# Fitting a nanobody to a helix of a phenylacetate-CoA ligase-like protein

A helix that displays charged and oily side chains next to each other poses an awkward chemical problem. A binder has to cover the hydrocarbon surface while leaving each charged group with water or a hydrogen-bond partner. Here the site was such a helix, together with neighboring strand and loop segments, on a bacterial phenylacetate-coenzyme A ligase PaaK-like adenylate-forming protein. The binder was a nanobody of 121 residues.

Target sequence: MFYPENVSIGLEQPEISVFITGKFVLEVVEDSRRDRRLAVTVELAPGVTPSDKIARIAGESILTHLLRLNSEFAAYVPPHRQAPEIRLRETGDPDHFPPGAKHRYTRG

Starting nanobody sequence: QVQLVESGGGSVQAGGSLRLSCAASGYTISDATMAWFRQAPGKGDERVAVIFSFLGSTNYADSVKGRFTISQDNAKNTVYLQMNSLKPEDTALYYCASLDWGTYGGGYNNWGQGTQVTVSS

The predicted pose of the binder on its target:
């Protein structure tokens, strides 16, 4: 089906959870080859600045858990589309994380 | 510049073993997610193994589980694919790739040219 539980498990891991609030938004996006892939926008914890290191930790944890826990994803998503795009936003980003609501995902 | 150079390919009889190497330059492999892909004639690309360098975990295609092992040596900046119990259907061009999470885009950014593996019956 769809991946919010697997993404949530990936983001709950201690290696990444220290940098983030736990809120995220899922989208299906088109990459430069017109292939559709998952994009995950992650809210950073207060005072944490976006960085490639944090994006790698989040991306590795999410992909590892998608591959391990979701046999449909592992079997049917082509390998070059399996890695999600990671987008990092500061705490309380009004476009993605308005006060009082937790975004789940959207479809593109 | 970032380069990935594969070596260790060749011809081997079924049941044999080969160890492929992928030497990286221009970046540190412990900062990337590294993978081995293969392309057999008339088939699409298959990711046979991935190593998640930060987490230290691995994942394998079902077709190679139990026979192939991906590993890395950070001191040599090199990723390996140990291939045991080789079968004729493992015949393919094998190439390594790095998944660079920089710019937050995902996707494999760097690719080697590949090393041919031919398994004869």
């Amino acid at each position: 089906m769809f991946y919010p539980e697997n993404v949530s498990i990936g983001l709950e891991q201690p290696e990444i959870s220290v940098f983030i609030t736990g809120k995220f938004v899922l989208e299906v996006v088109e990459d430069s080859r017109r292939d559709r892939r998952l994009a995950v926008t992650v809210e950073l914890a207060p005072g944490v600045t976006p960085s490639d290191k944090i994006a790698r930790i989040a991306g590795e944890s999410i992909l590892t858990h998608l591959l391990r826990l979701n046999s449909e994803f592992a079997a049917y998503v082509p390998p070059h589309r399996q890695a999600p795009e990671i987008r990092l936003r500061e705490t309380g980003d009004p476009d993605h994380f308005p006060p009082g609501a937790k975004h789940r995902y959207t479809r593109g | 510049q970032v380069q990935l150079v594969e070596s260790g390919g060749g011809s081997v009889q079924a049941g044999g073993s080969l160890r492929l190497s992928c030497a990286a330059s221009g970046y540190t492999i412990s900062d990337a997610t590294m993978a081995w892909f293969r392309q057999a004639p008339g088939k699409g690309d298959e990711r046979v193994a991935v190593i998640f360098s930060f987490l230290g975990s691995t994942n394998y295609a079902d077709s190679v589980k139990g026979r192939f092992t991906i590993s890395q040596d950070n001191a040599k900046n090199t990723v390996y694919l140990q291939m045991n119990s080789l079968k004729p259907e493992d015949t393919a061009l094998y190439y390594c790739a790095s998944l660079d999470w920089g710019t937050y885009g995902g996707g494999y950014n760097n690719w080697g040219q590949g090393t041919q593996v031919t398994v004869s019956s």

All structures were predicted, and each mutation's effect came from comparing modelled interfaces, so nothing here was measured. Residues are numbered sequentially along each chain, without an antibody numbering scheme.

In the starting model, the nanobody's CDR1 and CDR2 loops met the target helix running through Arg56, Glu60 and Leu67. CDR3 reached across to the target's Ala83 and Pro84, while the binder's framework residues Phe37 and Arg47 rested against target Pro79. Each variant was compared with its parent, the best design up to that point.

## Ser53Gly

Binder Ser53, in CDR2, hydrogen-bonded to target Glu60 through its backbone. Removing the side chain left predicted binding essentially unchanged, and the parent was retained. Glycine made the same bond, as one might expect of an interaction that needs only main-chain atoms.

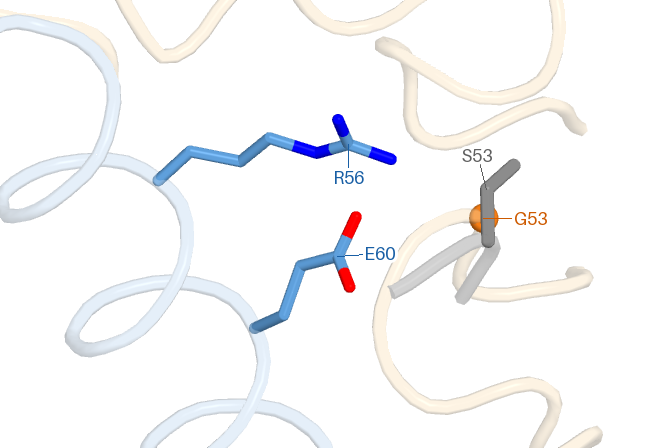
Ser53Gly is shown near target Arg56 and Glu60, with the old side chain in gray, the new one in orange and target residues in blue. Each close-up shows one of several predicted models, with close polar atoms joined by dashes; some don't hold up in repeat predictions, and the text doesn't count them.

## Phe52Tyr

The ring of binder Phe52, also in CDR2, lay against Glu60, Leu63, Thr64 and Leu67 of the target helix. Adding a hydroxyl was predicted to diminish binding sharply, and the mutation was dropped. The variant could not be placed reliably on the target, so its contacts are unknown. A plausible explanation is that this largely nonpolar patch had neither room nor a partner for a polar group.

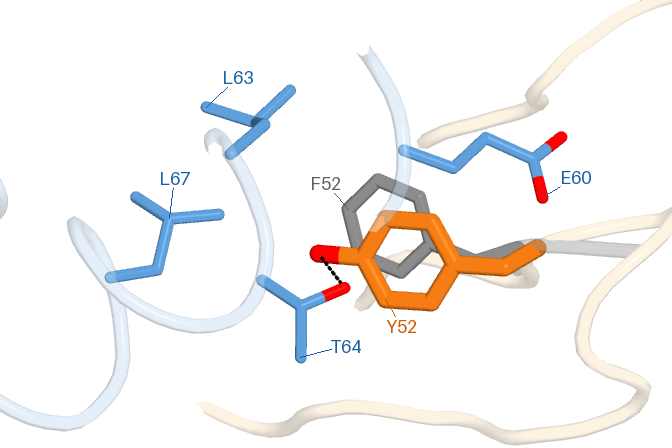
Phe52Tyr is shown with target Glu60, Leu63, Thr64 and Leu67.

## Gly106Ser

Binder Gly106, in CDR3, only grazed target Arg37, Pro84 and Glu85. Serine was computed to be neutral, so glycine stayed. The new residue touched target Ala83, hydrogen-bonded to the backbone of Pro84, and used its own backbone to bond with Arg37. Such bonds replace bonds to water, which may be why they brought no net benefit.

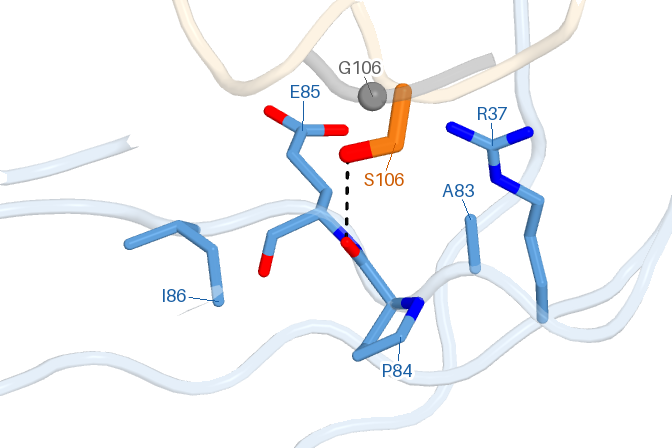
Gly106Ser is shown with target Arg37, Ala83, Pro84, Glu85 and Ile86.

## Phe54His

In CDR2, binder Phe54 leaned on target Glu15, Arg56 and Ile57, and its backbone bonded to Glu60. Histidine gave a predicted loss and was not kept. The backbone bond and the Ile57 contact survived, but the packing against Glu15 and Arg56 did not. A polar ring may have been a poor neighbor for isoleucine and the hydrocarbon stem of arginine.

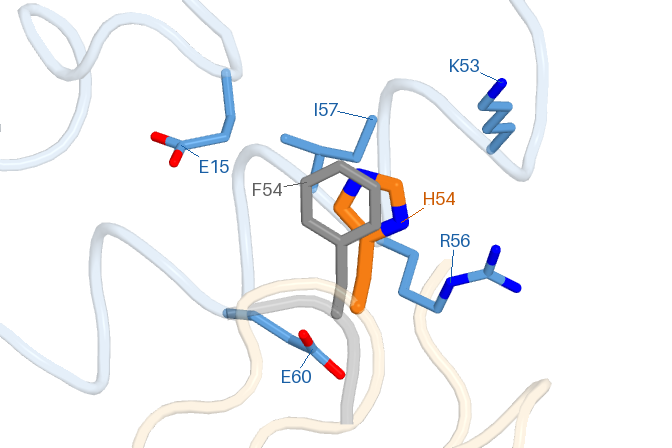
Phe54His is shown with target Glu15, Lys53, Arg56, Ile57 and Glu60.

## Ala32Asp

Binder Ala32, in CDR1, made only slight contact with target Arg56 and Glu60. With aspartate the modelled interaction got weaker, and alanine was retained. Aspartate stayed just as marginal and formed no salt bridge with Arg56. The contacts do not explain the loss, although a carboxylate near Glu60 could have been repelled.

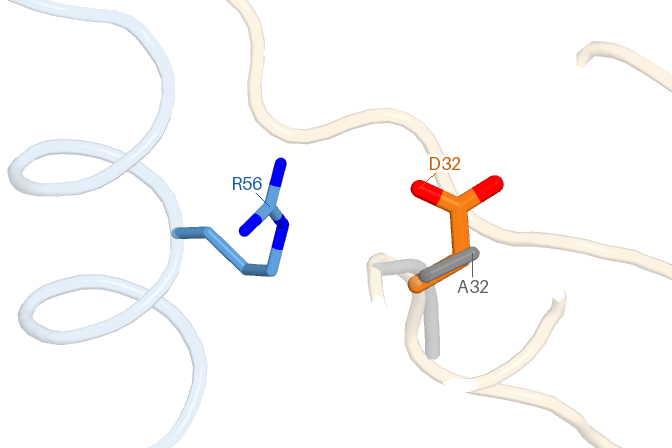
Ala32Asp is shown beside target Arg56.

## Tyr108Phe

Binder Tyr108, late in CDR3, brushed target Pro79. Deleting its hydroxyl was computed to be unfavorable, so the parent stood. Phenylalanine touched Pro79 just as lightly, and binder Arg47 gained a contact with target Leu67. Neither observation accounts for the result.

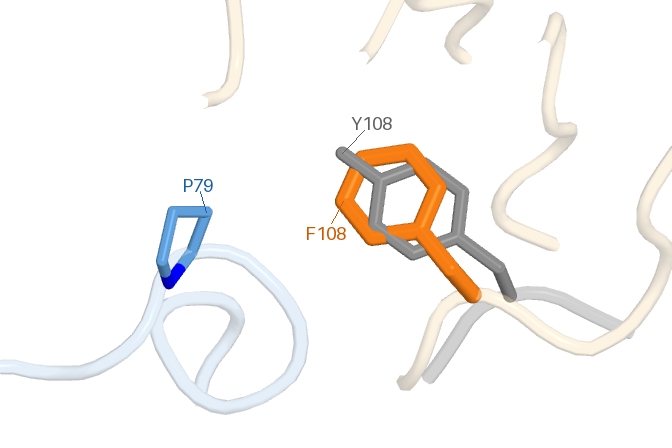
Tyr108Phe is shown beside target Pro79.

## Tyr104Arg

In CDR3, binder Tyr104 lay against target Ser51, Ala55 and Leu88. It also hydrogen-bonded to the Ser51 backbone and paired main chain to main chain with Ile86. Arginine made no appreciable difference to predicted binding and was not adopted.

It gave up those interactions and merely skimmed target Glu85, while binder Ser53 gained a hydrogen bond to target Arg56. The tyrosine's contacts were probably worth less than they appeared, though the new bond may have offset part of their loss.

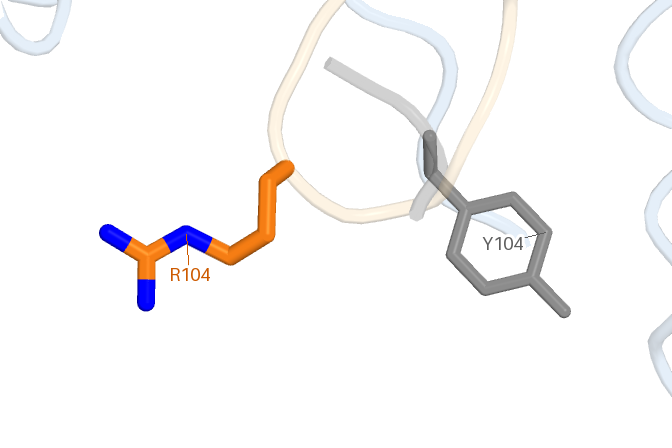
Tyr104Arg is shown with the old binder laid onto the new pose and no target residue near enough to draw.

## Thr103Ile

Binder Thr103, the adjacent CDR3 residue, had a glancing contact with target Asp52. Isoleucine was expected to leave affinity about where it was, and threonine remained. The larger side chain settled against target Pro50, Ser51 and Asp52. This partly polar rim probably offered little reward for extra hydrocarbon.

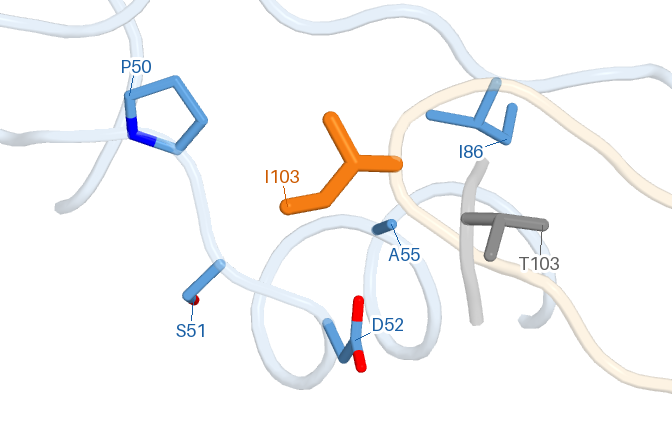
Thr103Ile is shown with target Pro50, Ser51, Asp52, Ala55 and Ile86.

## Phe52His

This variant returned to binder Phe52 and its seat on target Glu60, Leu63, Thr64 and Leu67. Histidine produced a large predicted loss and was discarded. As with tyrosine, no trustworthy bound arrangement emerged. One replacement was larger than phenylalanine and the other smaller, yet both added polarity, which suggests that the patch favored a purely nonpolar ring.

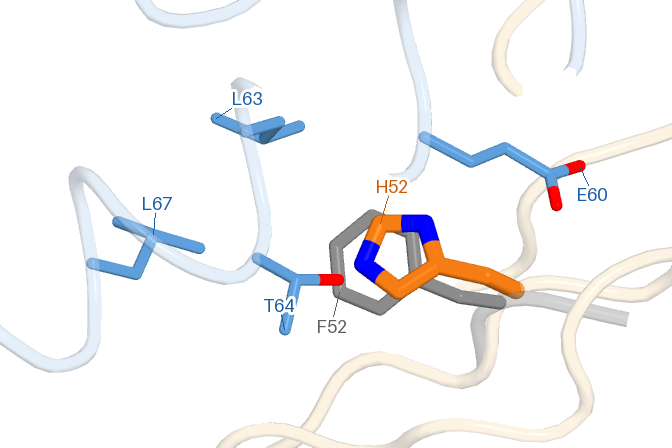
Phe52His is shown with target Glu60, Leu63, Thr64 and Leu67.

## Tyr104Lys

The parent still carried Tyr104, with its contacts to target Ser51, Ala55, Ile86 and Leu88. The modelled interaction was about as strong with lysine, and the parent was unchanged. Lysine found no lasting partner on the target. Together with the arginine variant, this suggested that the interface did not depend on the tyrosine.

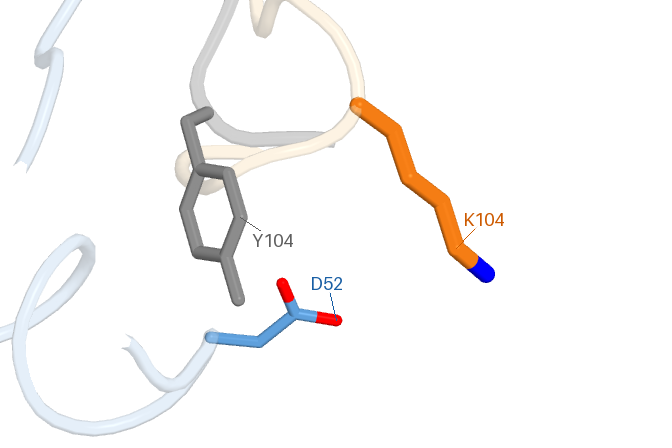
Tyr104Lys is shown near target Asp52, with the old binder laid onto the new pose.

## Leu55Ile

Binder Leu55, in CDR2, rested on target Glu15, Glu60 and Ser61, with a backbone hydrogen bond to Glu60. Its isomer isoleucine was predicted to boost binding, and this variant became the parent.

Isoleucine preserved those contacts and also reached target Thr64. Next door, binder Phe54 exchanged its contact with target Glu15 for one with Lys53. Because the two isomers have the same size and similar hydrophobicity, shape was the likely cause. Branching closer to the backbone may have fitted the helix surface more snugly.

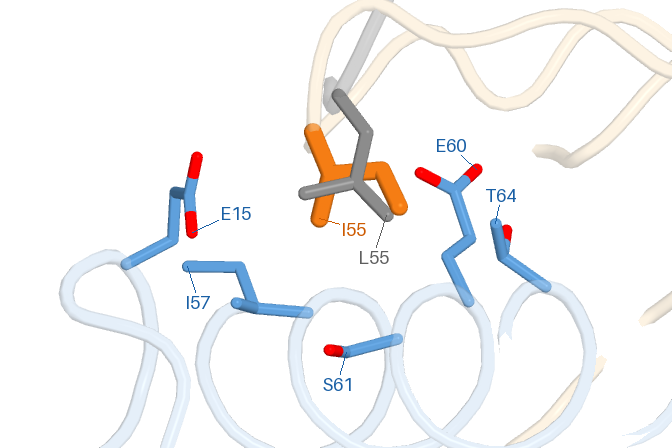
Leu55Ile is shown with target Glu15, Ile57, Glu60, Ser61 and Thr64.

## Trp101Tyr

Binder Trp101, in CDR3, spanned Arg56, Gly59, Glu60 and Leu63 on the target helix and Ala83, Pro84 and Ile86 beside it. Tyrosine brought neither a predicted gain nor a loss, so tryptophan stayed.

The smaller ring retained most of the footprint. It no longer packed against Leu63 or Ile86, but the residue formed a main-chain hydrogen bond with Ile86. A helical glycine such as target Gly59 leaves a flat opening, which either aromatic ring could apparently cover.

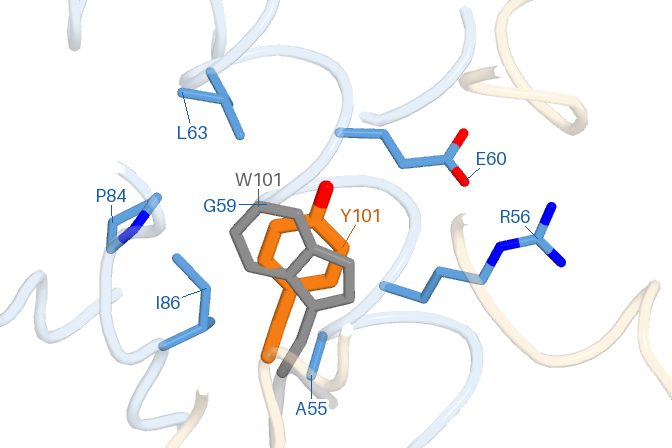
Trp101Tyr is shown with target Ala55, Arg56, Gly59, Glu60, Leu63, Pro84 and Ile86.

## Gly106Pro

In the current parent, the backbone of binder Gly106 hydrogen-bonded to target Arg37. Proline was computed to be favorable and was carried forward alongside Leu55Ile.

The hydrogen bond disappeared, and the ring nestled against target Arg37, Ala83, Pro84 and Glu85. Proline supplies a compact nonpolar surface and restricts the backbone, which can lower the cost of ordering a loop on binding. Either property could explain why it differed from serine.

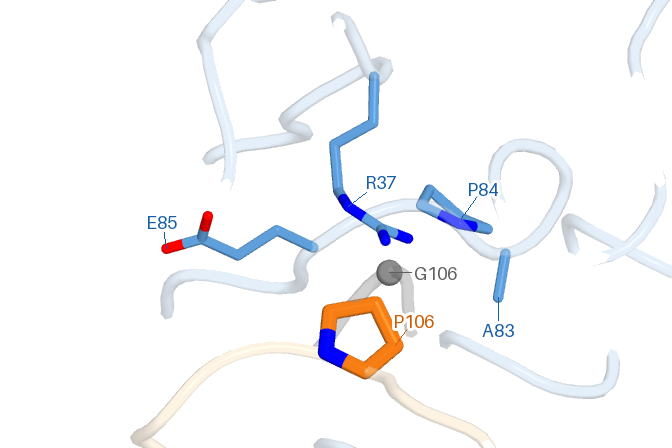
Gly106Pro is shown with target Arg37, Ala83, Pro84 and Glu85.

## Ser57Phe

Binder Ser57, in CDR2, formed a hydrogen bond with target Thr64. Phenylalanine was expected to reduce affinity and was set aside. Its ring lay against target Thr64 and Arg68, but binder Phe37 lost contact with target Pro79, and binder Phe54 with target Lys53. The added bulk may have nudged the nanobody out of its seat, trading local contact for losses elsewhere.

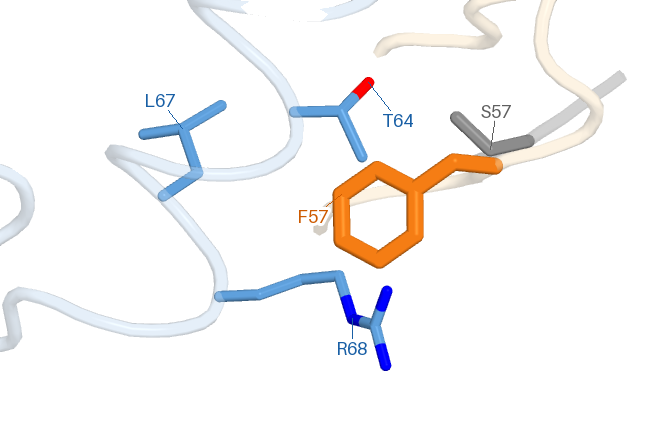
Ser57Phe is shown with target Thr64, Leu67 and Arg68.

## Ser57Ala

Alanine removed the hydroxyl through which binder Ser57 bonded to target Thr64. The computed effect was negligible, and serine was kept. Alanine only just reached target Thr64 and Arg68. The hydrogen bond therefore seemed dispensable, pointing to bulk as the likelier problem with phenylalanine.

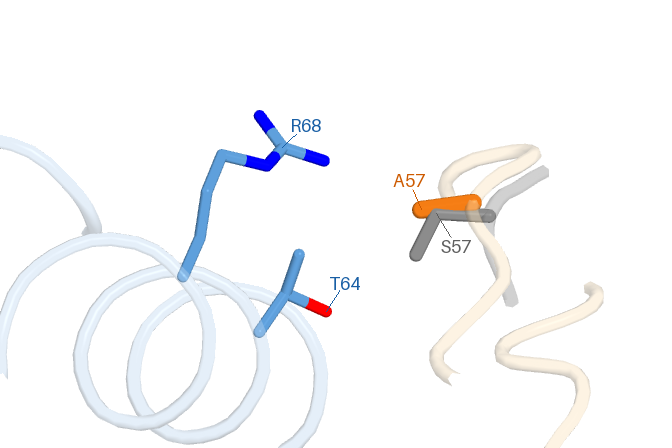
Ser57Ala is shown with target Thr64 and Arg68.

## Phe54Ala

Binder Phe54 now lay against target Lys53, Arg56 and Ile57, with its backbone still bonded to Glu60. Cutting it back to alanine gave a predicted gain, and the mutation joined Leu55Ile/Gly106Pro in the parent.

Alanine lost the Lys53 contact but kept the rest, and binder Ile55 gained a contact with target Ile57. A methyl group apparently sufficed, and removing the ring may have let CDR2 settle closer to the helix. This also fits the histidine result, although that came from an earlier parent: histidine kept much of the bulk while adding polarity.

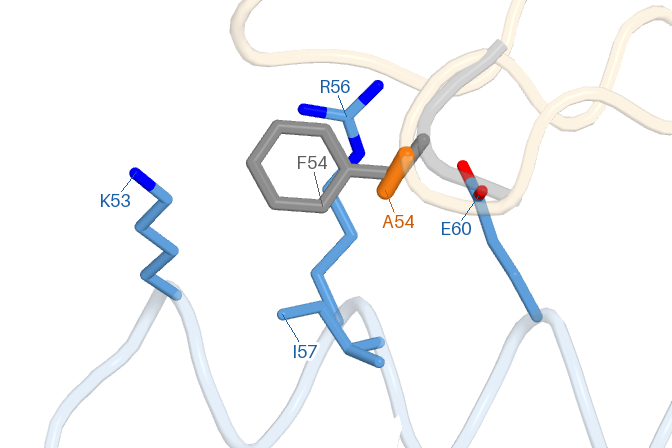
Phe54Ala is shown with target Lys53, Arg56, Ile57 and Glu60.

## Ser53Gly in the Phe54Ala/Leu55Ile/Gly106Pro parent

By now binder Ser53 had a hydrogen bond to target Arg56 as well as its backbone bond to Glu60. Glycine again left the modelled interaction about the same and was not adopted.

The Glu60 bond persisted, but the bond to Arg56 vanished, as did those from the backbones of binder Ser30 and Ala32. Binder Ala54 also drew away from target Ile57. These losses make the neutral result hard to explain, unless exposed bonds to the flexible arginine contributed little.

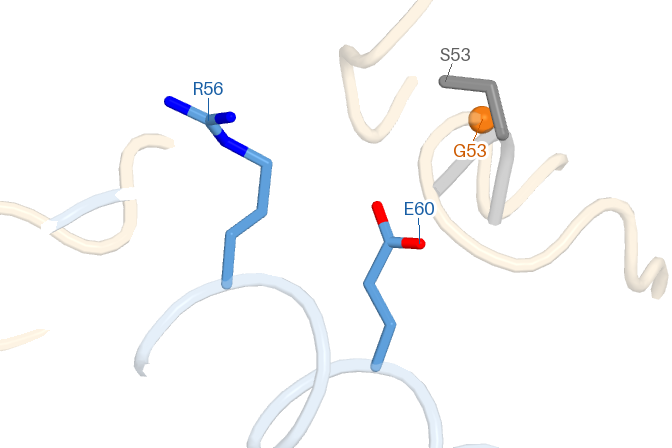
Ser53Gly is shown in the later parent with target Arg56 and Glu60.

## Trp101Asn

Binder Trp101 covered target Arg56, Gly59, Glu60, Leu63, Ala83 and Pro84. With asparagine the modelled interaction became much weaker, so tryptophan was retained.

The nanobody shifted on the target, leaving asparagine with only a faint contact to target Asp52. Binder Phe52 came off target Leu67, and binder Ile55 off target Glu15. Binder Arg47 swapped its packing against target Pro79 for a bond to that residue's backbone. Since tyrosine had been tolerated, a broad aromatic face here probably anchored the whole arrangement.

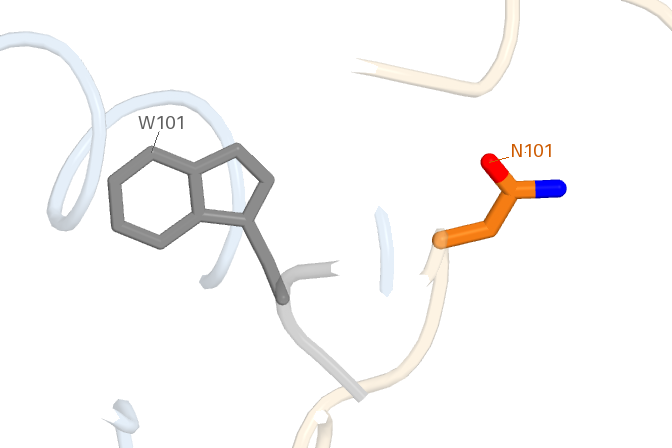
Trp101Asn is shown with the old binder laid onto the new pose and no target residue within drawing range.

## Tyr104Ala

In this parent, binder Tyr104 no longer held any persistent contact with the target. Alanine was predicted to bind about equally well, and tyrosine stayed. Alanine did not engage the target either, consistent with the indifference to arginine and lysine at this position.

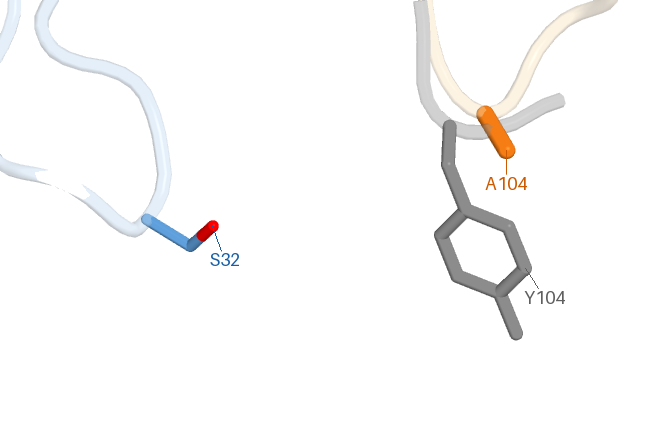
Tyr104Ala is shown near target Ser32.

## The resulting design

The best design was Phe54Ala/Leu55Ile/Gly106Pro. It showed a large predicted gain over the starting nanobody, and its interface was modelled with confidence.

Final nanobody sequence: QVQLVESGGGSVQAGGSLRLSCAASGYTISDATMAWFRQAPGKGDERVAVIFSAIGSTNYADSVKGRFTISQDNAKNTVYLQMNSLKPEDTALYYCASLDWGTYGPGYNNWGQGTQVTVSS

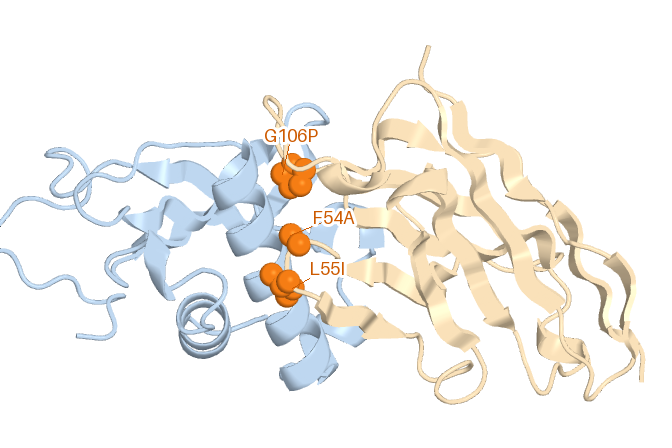
The whole final complex is shown with the target in pale blue, the binder in pale orange and the side chains that differ from the start as orange spheres.

## What this target wants from a binder

The predictions favored two aromatic anchors. Binder position 52 was best served by phenylalanine against target Leu63, Thr64 and Leu67. Position 101 needed a broad ring, tryptophan or tyrosine, between target Gly59 and Pro84. Target Glu60 lay at the center of the polar network, bonded by binder Thr33 and the backbone of binder residues 53 to 55.

Around this core, the predicted gains came from compact nonpolar residues: alanine at binder position 54 against target Arg56 and Ile57, isoleucine at 55 along the helix, and proline at 106 against target Ala83 and Pro84. Binder positions 53, 103 and 104 tolerated the replacements tried, and gaining or losing contacts there changed little.

Within the binder, the predictions argued against polar rings at position 52, histidine at 54, a small polar residue at 101, a bulky ring at 57 and aspartate at 32. They also favored keeping tyrosine over phenylalanine at 108, for reasons the contacts did not reveal.